How does a small protein hold on to a surface where greasy side chains sit among acids? That was the problem posed by this site on the TerB family tellurite resistance protein from a Prolixibacteraceae bacterium. Its valine, leucines and isoleucines offered surface to bury, but nearby carboxylates and backbone groups would need new partners if they lost their water. The structures and binding effects described here were all computed, and none was measured.

The target sequence, possibly a single domain, was: MPQRDYLMQQLEEMGYFLASLIRRVLKLKDESREDEITEMLHELIQEKLSFDLNEAIVLDNDGFLELMKEHFQTEDHLEEMAELLMLTGKSIHPLSITRINYLDKALVLYNHLQETSQNFSFTRKDKIMEIRQLLGS

The starting minibinder, 68 residues long, was: MPLTPEQRASRERFRLLNAPVEPAEGETDEEAVVRKLAETLRNAFGYGDESVERRVELYRKALAAYQQ

Computed backbone of the complex, before any changes:
């Protein structure tokens, strides 16, 4: 059905977009341009998804989770968004509140996935443990 | 394309969150960051005292973990 094909195309496009953002973050880190990552994410997410990532990461945790579920319909997309937030947070100076906001919001998504996923993921558990160690939690 | 007023306000709030903080007389660097964080969350983002206190505690825990 045409409606089903359109939905599948939208899901694939979102996966490509998130993967491309992760690649851009990793490239900037490899080039020692970590200070450009947050502005790049802010611009591309606003353009593609019409939400303000800077505002999103300072929401309370329930509000953030609801916003993410509004834009990211699959577990794979939420996982990719969590990884994007984690990689970005890890690239920010340890004394910056923005690092902490990114890491805390990555943790929100990973905890949600761990609680709602039908399959346990050791990789996700390891990422949760790493983020908790960075946040002292 | 020029930024909307809302986009400029958002960029300014983010800039304030990342701005270097100078300690007041007798204030430690941590105390200055906590003060600025609380002021920004309250004044620019409109958060109430409980939300501000929760976010300050998250910062203090993360800072303590980094300094170990």

On the binder's first helix, S10 and R13 engaged target E55, F14 lay against target N54, L17 met target I97, and N18 hydrogen-bonded to target T98. On the second, L37 and F45 covered target I97 and V58. Binder Y47 and R55 bonded to the target's backbone, while L58, Y59, A62 and Y66 lined the third helix's contact face. Each mutant was built on the incumbent, the best design so far, and compared with it.

## Mutant 1

R11N/A65V, in the first and third helices, ranked about level with the start and was dropped. Binder R11 had no lasting contact, and asparagine only grazed target H42 and N54. Valine, like alanine, skimmed target Q133 through G136. Binder S51 gained a hydrogen bond to target D60, without evident net benefit.

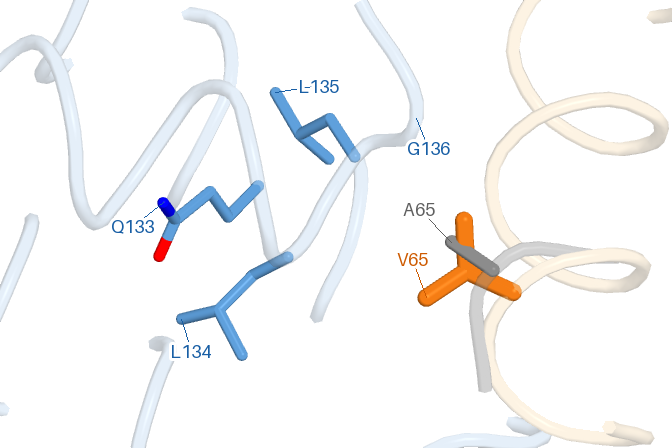
A65V is shown with the old side chain gray, the new one orange, and target Q133, L134, L135 and G136 blue. Only one of the repeated predictions is pictured each time, with dashes for its possible hydrogen bonds; the text counts only contacts that most of the models share.

## Mutant 2

S10R, in the first helix, ranked far lower. Serine had hydrogen-bonded to target E55, and with arginine the binder could not be placed reliably. A positive charge beside an acid sounds attractive, but there may have been room only for a short side chain.

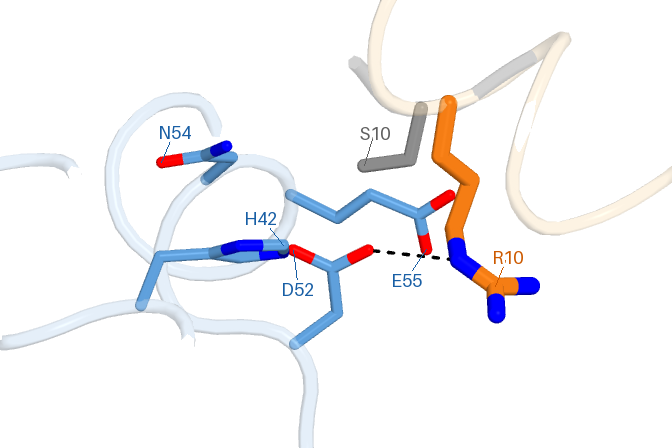
S10R is shown beside target H42, D52, N54 and E55.

## Mutant 3

K36S, in the second helix, ranked higher and became the incumbent. Neither lysine nor serine kept in contact with the target, so the contacts did not explain the gain.

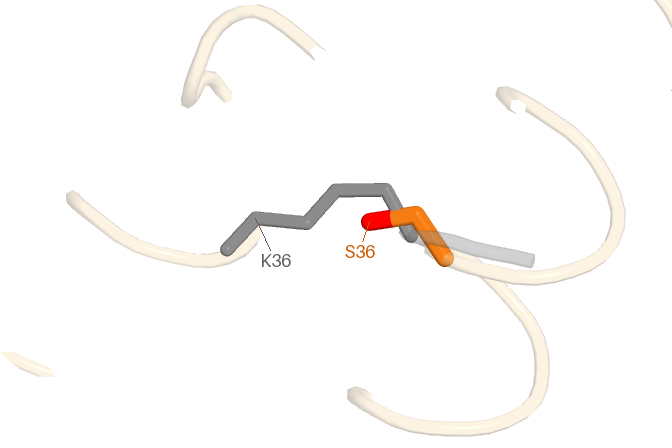
K36S is shown with no target residue near enough to draw.

## Mutant 4

With Y66R, late in the third helix, the design ranked far lower. The tyrosine had rested against target P94 and L95, and the mutant had no dependable binding pose. A flexible, charged side chain was probably a poor substitute for a ring on that nonpolar patch.

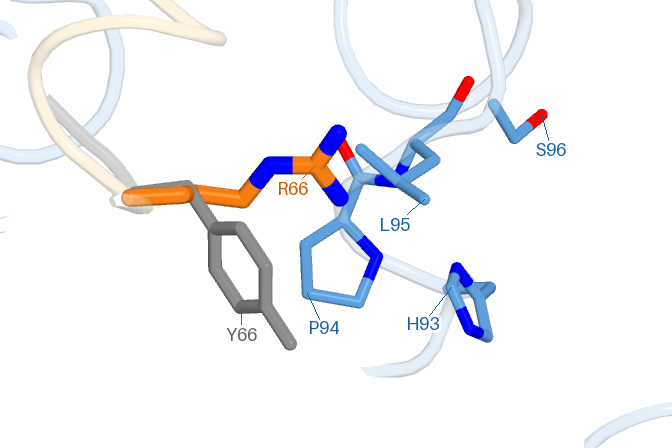
Y66R is overlaid on the incumbent's pose, near target H93, P94, L95 and S96.

## Mutant 5

N18I/Y66L ranked far below the incumbent, and its position on the target was uncertain. In the first helix, isoleucine could not supply asparagine's hydrogen bond to target T98. In the third, the ring covering target P94 and L95 was gone. This mutant alone could not separate the two effects.

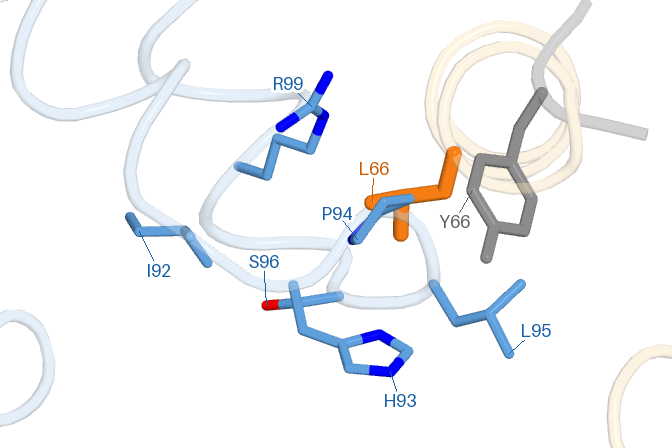
Y66L is overlaid on the incumbent's pose, near target I92 through S96 and R99.

## Mutant 6

The third-helix change K61I ranked far lower. Lysine had only brushed target L135 and G136. Isoleucine settled against target G136, but the backbone hydrogen bond between binder A62 and target L135 disappeared. The branched side chain may have nudged the end of the target chain out of position.

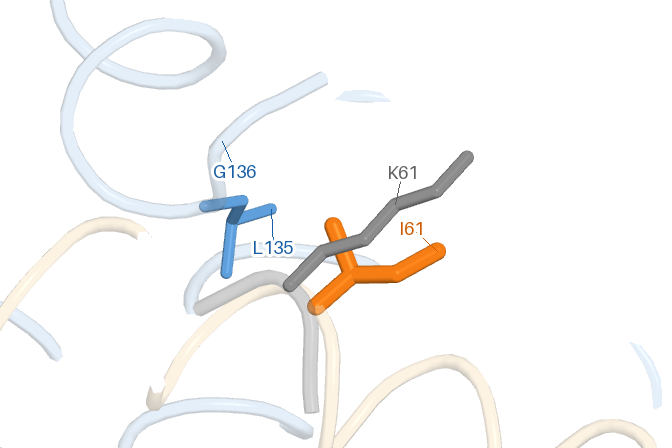
K61I appears beside target L135 and G136.

## Mutant 7

R13E/Y59F ranked much lower, with no trustworthy pose. On the first helix, an acid replaced the arginine that had formed a salt bridge with target E55. On the third, the ring against target I97 and I100 lost its hydroxyl. Charge repulsion was a plausible cause, though neither change was tested alone.

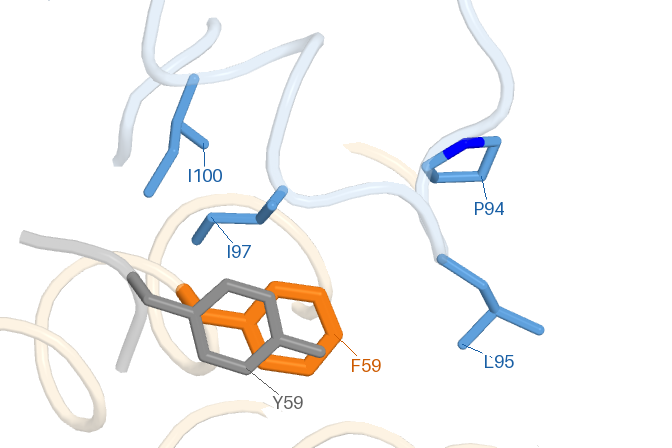
Y59F is drawn with target P94, L95, I97 and I100.

## Mutant 8

S10D/K61A also ranked far lower, and no clear binding arrangement emerged. In the incumbent, binder S10 hydrogen-bonded to target D52 and E55, two acids likely to repel aspartate. Alanine also removed the lysine that skirted target L135 and G136, so either change could have contributed.

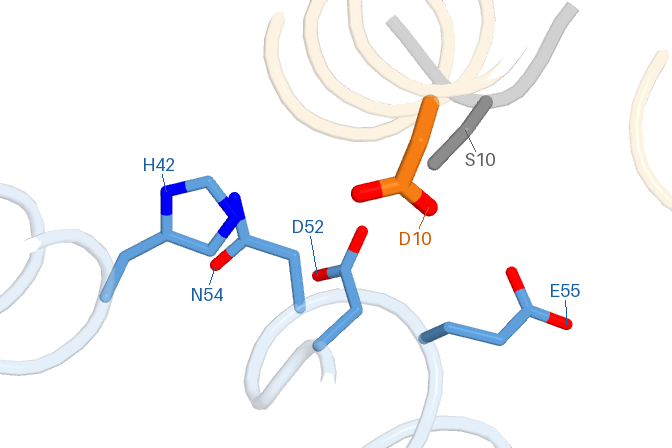
S10D is drawn with target H42, D52, N54 and E55.

## Mutant 9

R55F, in the third helix, left the ranking essentially unchanged and was not kept. Arginine had bonded to the backbone of target V58 while sitting near the positive target K105. Phenylalanine simply leaned on that valine. Losing a bond may have offset the new packing and the relief of repulsion.

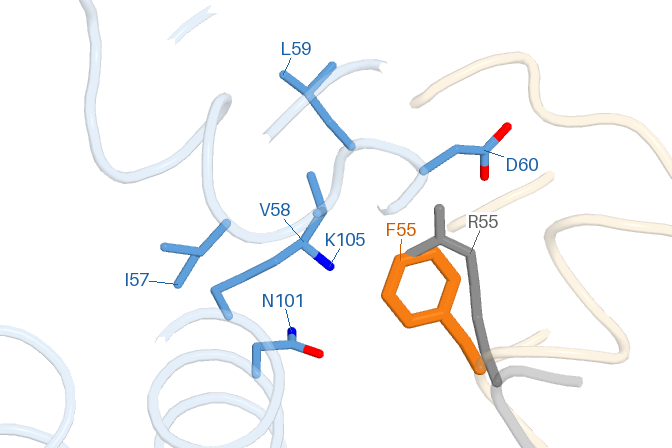
R55F appears among target I57 through D60, N101 and K105.

## Mutant 10

Y66L alone ranked lower. Leucine kept tyrosine's contact with target P94 but lost target L95, suggesting that spanning both took a broad ring. The fall was smaller than for N18I/Y66L, which implied that N18I had done additional harm in that pair.

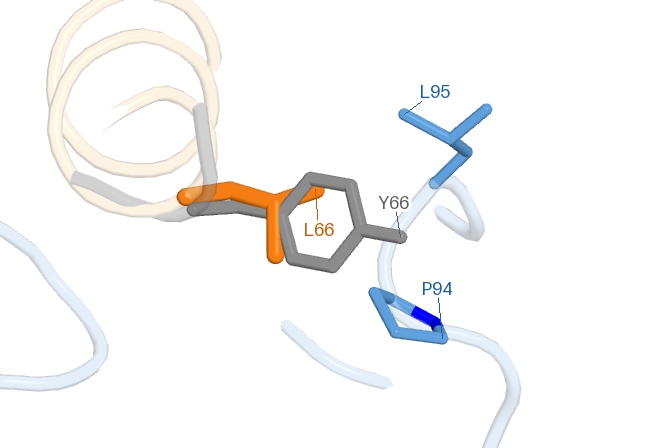
Y66L is shown against target P94 and L95.

## Mutant 11

L17F, in the first helix, ranked far lower. Leucine had nestled against target I97, whereas the phenylalanine mutant could not be positioned with confidence. Both side chains are hydrophobic, so size or shape was the likely difficulty.

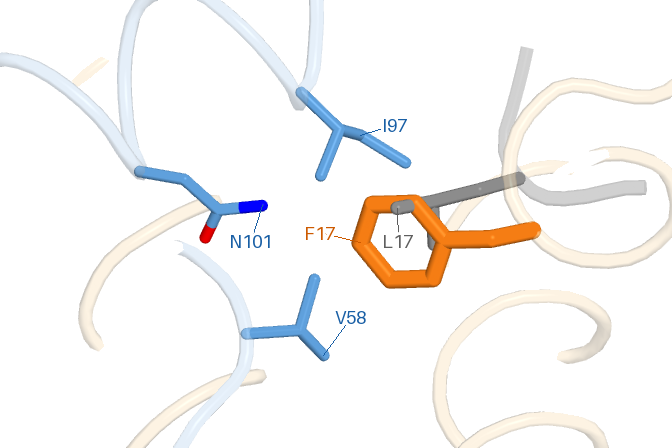
L17F is shown near target V58, I97 and N101.

## Mutant 12

Y47F, in the loop before the third helix, ranked far higher and joined K36S in the incumbent. Removing the hydroxyl cost a hydrogen bond to the backbone of target V58, leaving only a glancing contact. Elsewhere, binder F14 gained packing against target E55 and V58, and binder R55 no longer sat near target K105. Perhaps the bond had held the interface in a less favorable arrangement.

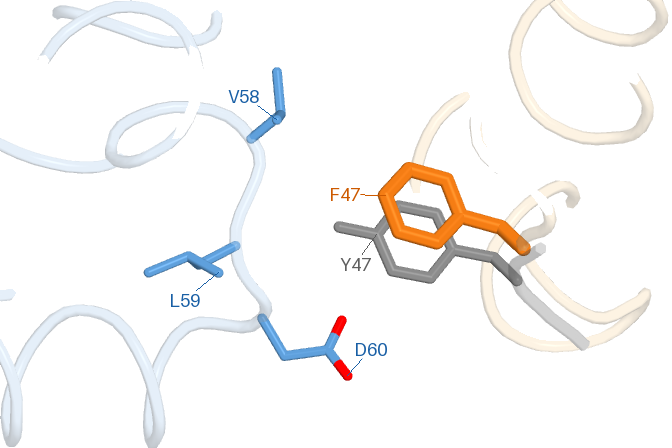
Y47F appears beside target V58, L59 and D60.

## Mutant 13

A62D, in the third helix, ranked far below the incumbent. Alanine had fitted against target I100 and L135, its backbone bonded to the latter. With aspartate the pose became unreliable, probably because a charge was being pushed into a snug, oily space.

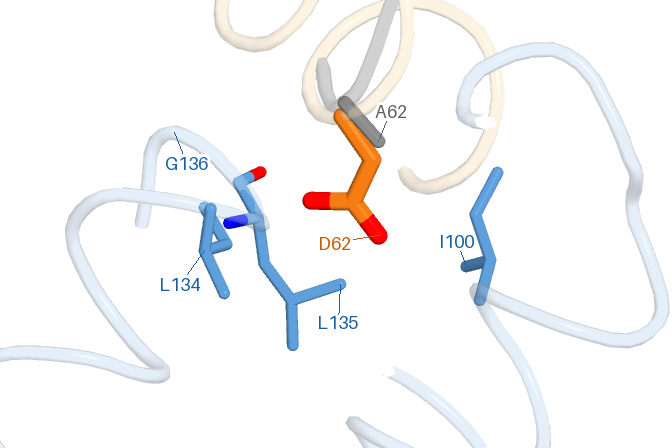
A62D is overlaid on the incumbent's pose, near target I100, L134, L135 and G136.

## Mutant 14

V52I ranked about the same, and the incumbent stayed. Neither side chain at this third-helix position consistently touched the target. Binder F14 lost its contacts with target E55 and V58, which suggested that they were not the main source of the gain from Y47F.

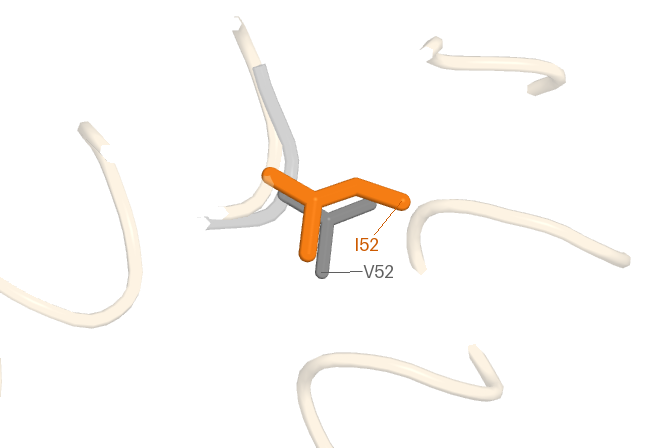
V52I is shown without target residues, none being close enough to draw.

## Mutant 15

F14A/A38V ranked higher, and both changes were kept. On the first helix, alanine retained the contact with target N54 but gave up those with target E55 and V58. On the second, position 38 had no stable target contact before or after. The contacts offered no explanation, and neither change could be credited alone.

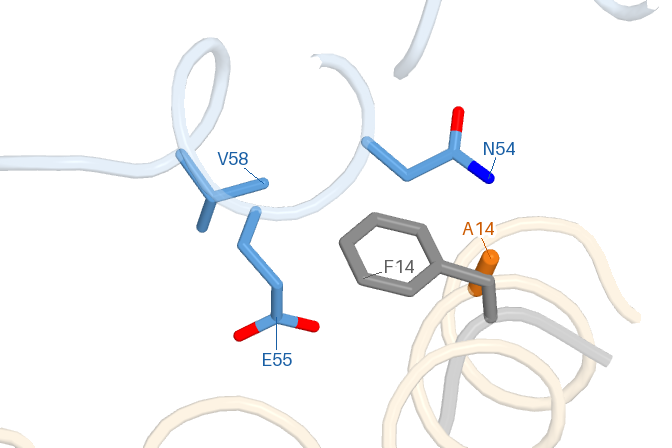
F14A is drawn with target N54, E55 and V58.

## Mutant 16

With Y59M, in the third helix, the design ranked lower. Methionine kept tyrosine's contacts with target I97 and I100 and also reached target L95, but binder Y66 lost its own contact with that leucine. The flexible chain may have supported this cluster less well than the ring.

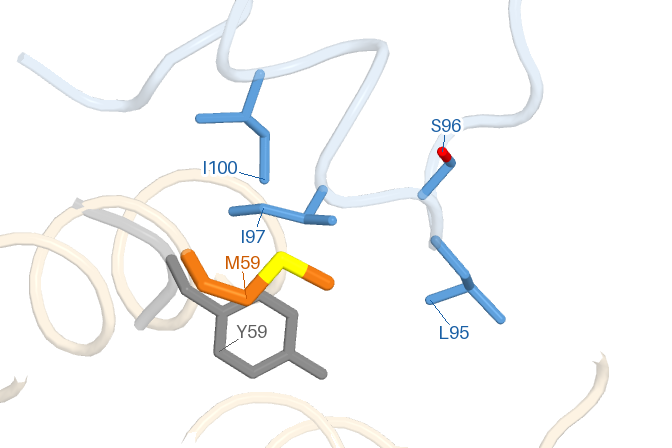
Y59M appears among target L95, S96, I97 and I100.

## What the predictions favored

The best design, F14A/K36S/A38V/Y47F, ranked far higher than the start and had a confidently predicted interface.

Its sequence was: MPLTPEQRASRERARLLNAPVEPAEGETDEEAVVRSLVETLRNAFGFGDESVERRVELYRKALAAYQQ

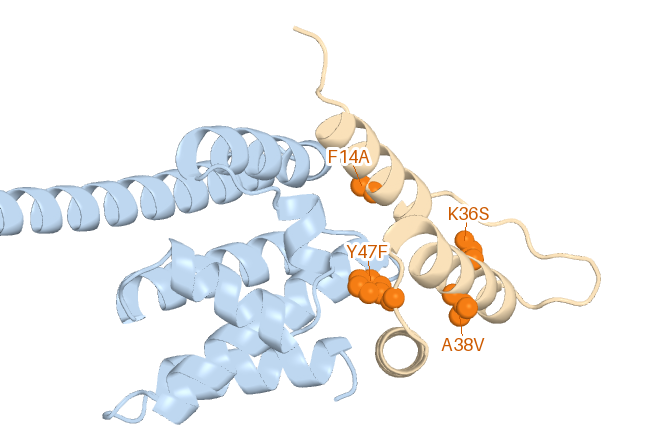
The final complex is shown with the target pale blue, the binder pale orange, and side chains that differ from the start as orange spheres.

At the target's polar edge, the predictions favored a small, neutral hydrogen-bond donor at binder position 10, facing target D52 and E55. Paired changes also supported keeping binder R13 for target E55 and binder N18 for target T98. The final model added salt bridges from binder R11 to target E39 and from binder R54 and R55 to target D60, though their worth was untested.

On the nonpolar surface, the predictions favored fit over bulk. That meant binder L17 against target I97, little A62 against target I100 and L135, and the rings of binder Y59 on target I97 and I100 and binder Y66 on target P94 and L95. Beside target V58, phenylalanine outranked tyrosine at binder position 47, while position 14 needed no ring, at least alongside A38V. The changes to avoid, by these predictions, were charge at binder positions 10, 62 or 66, a larger side chain at 17, isoleucine at 61, and the loss of either ring at 59 or 66.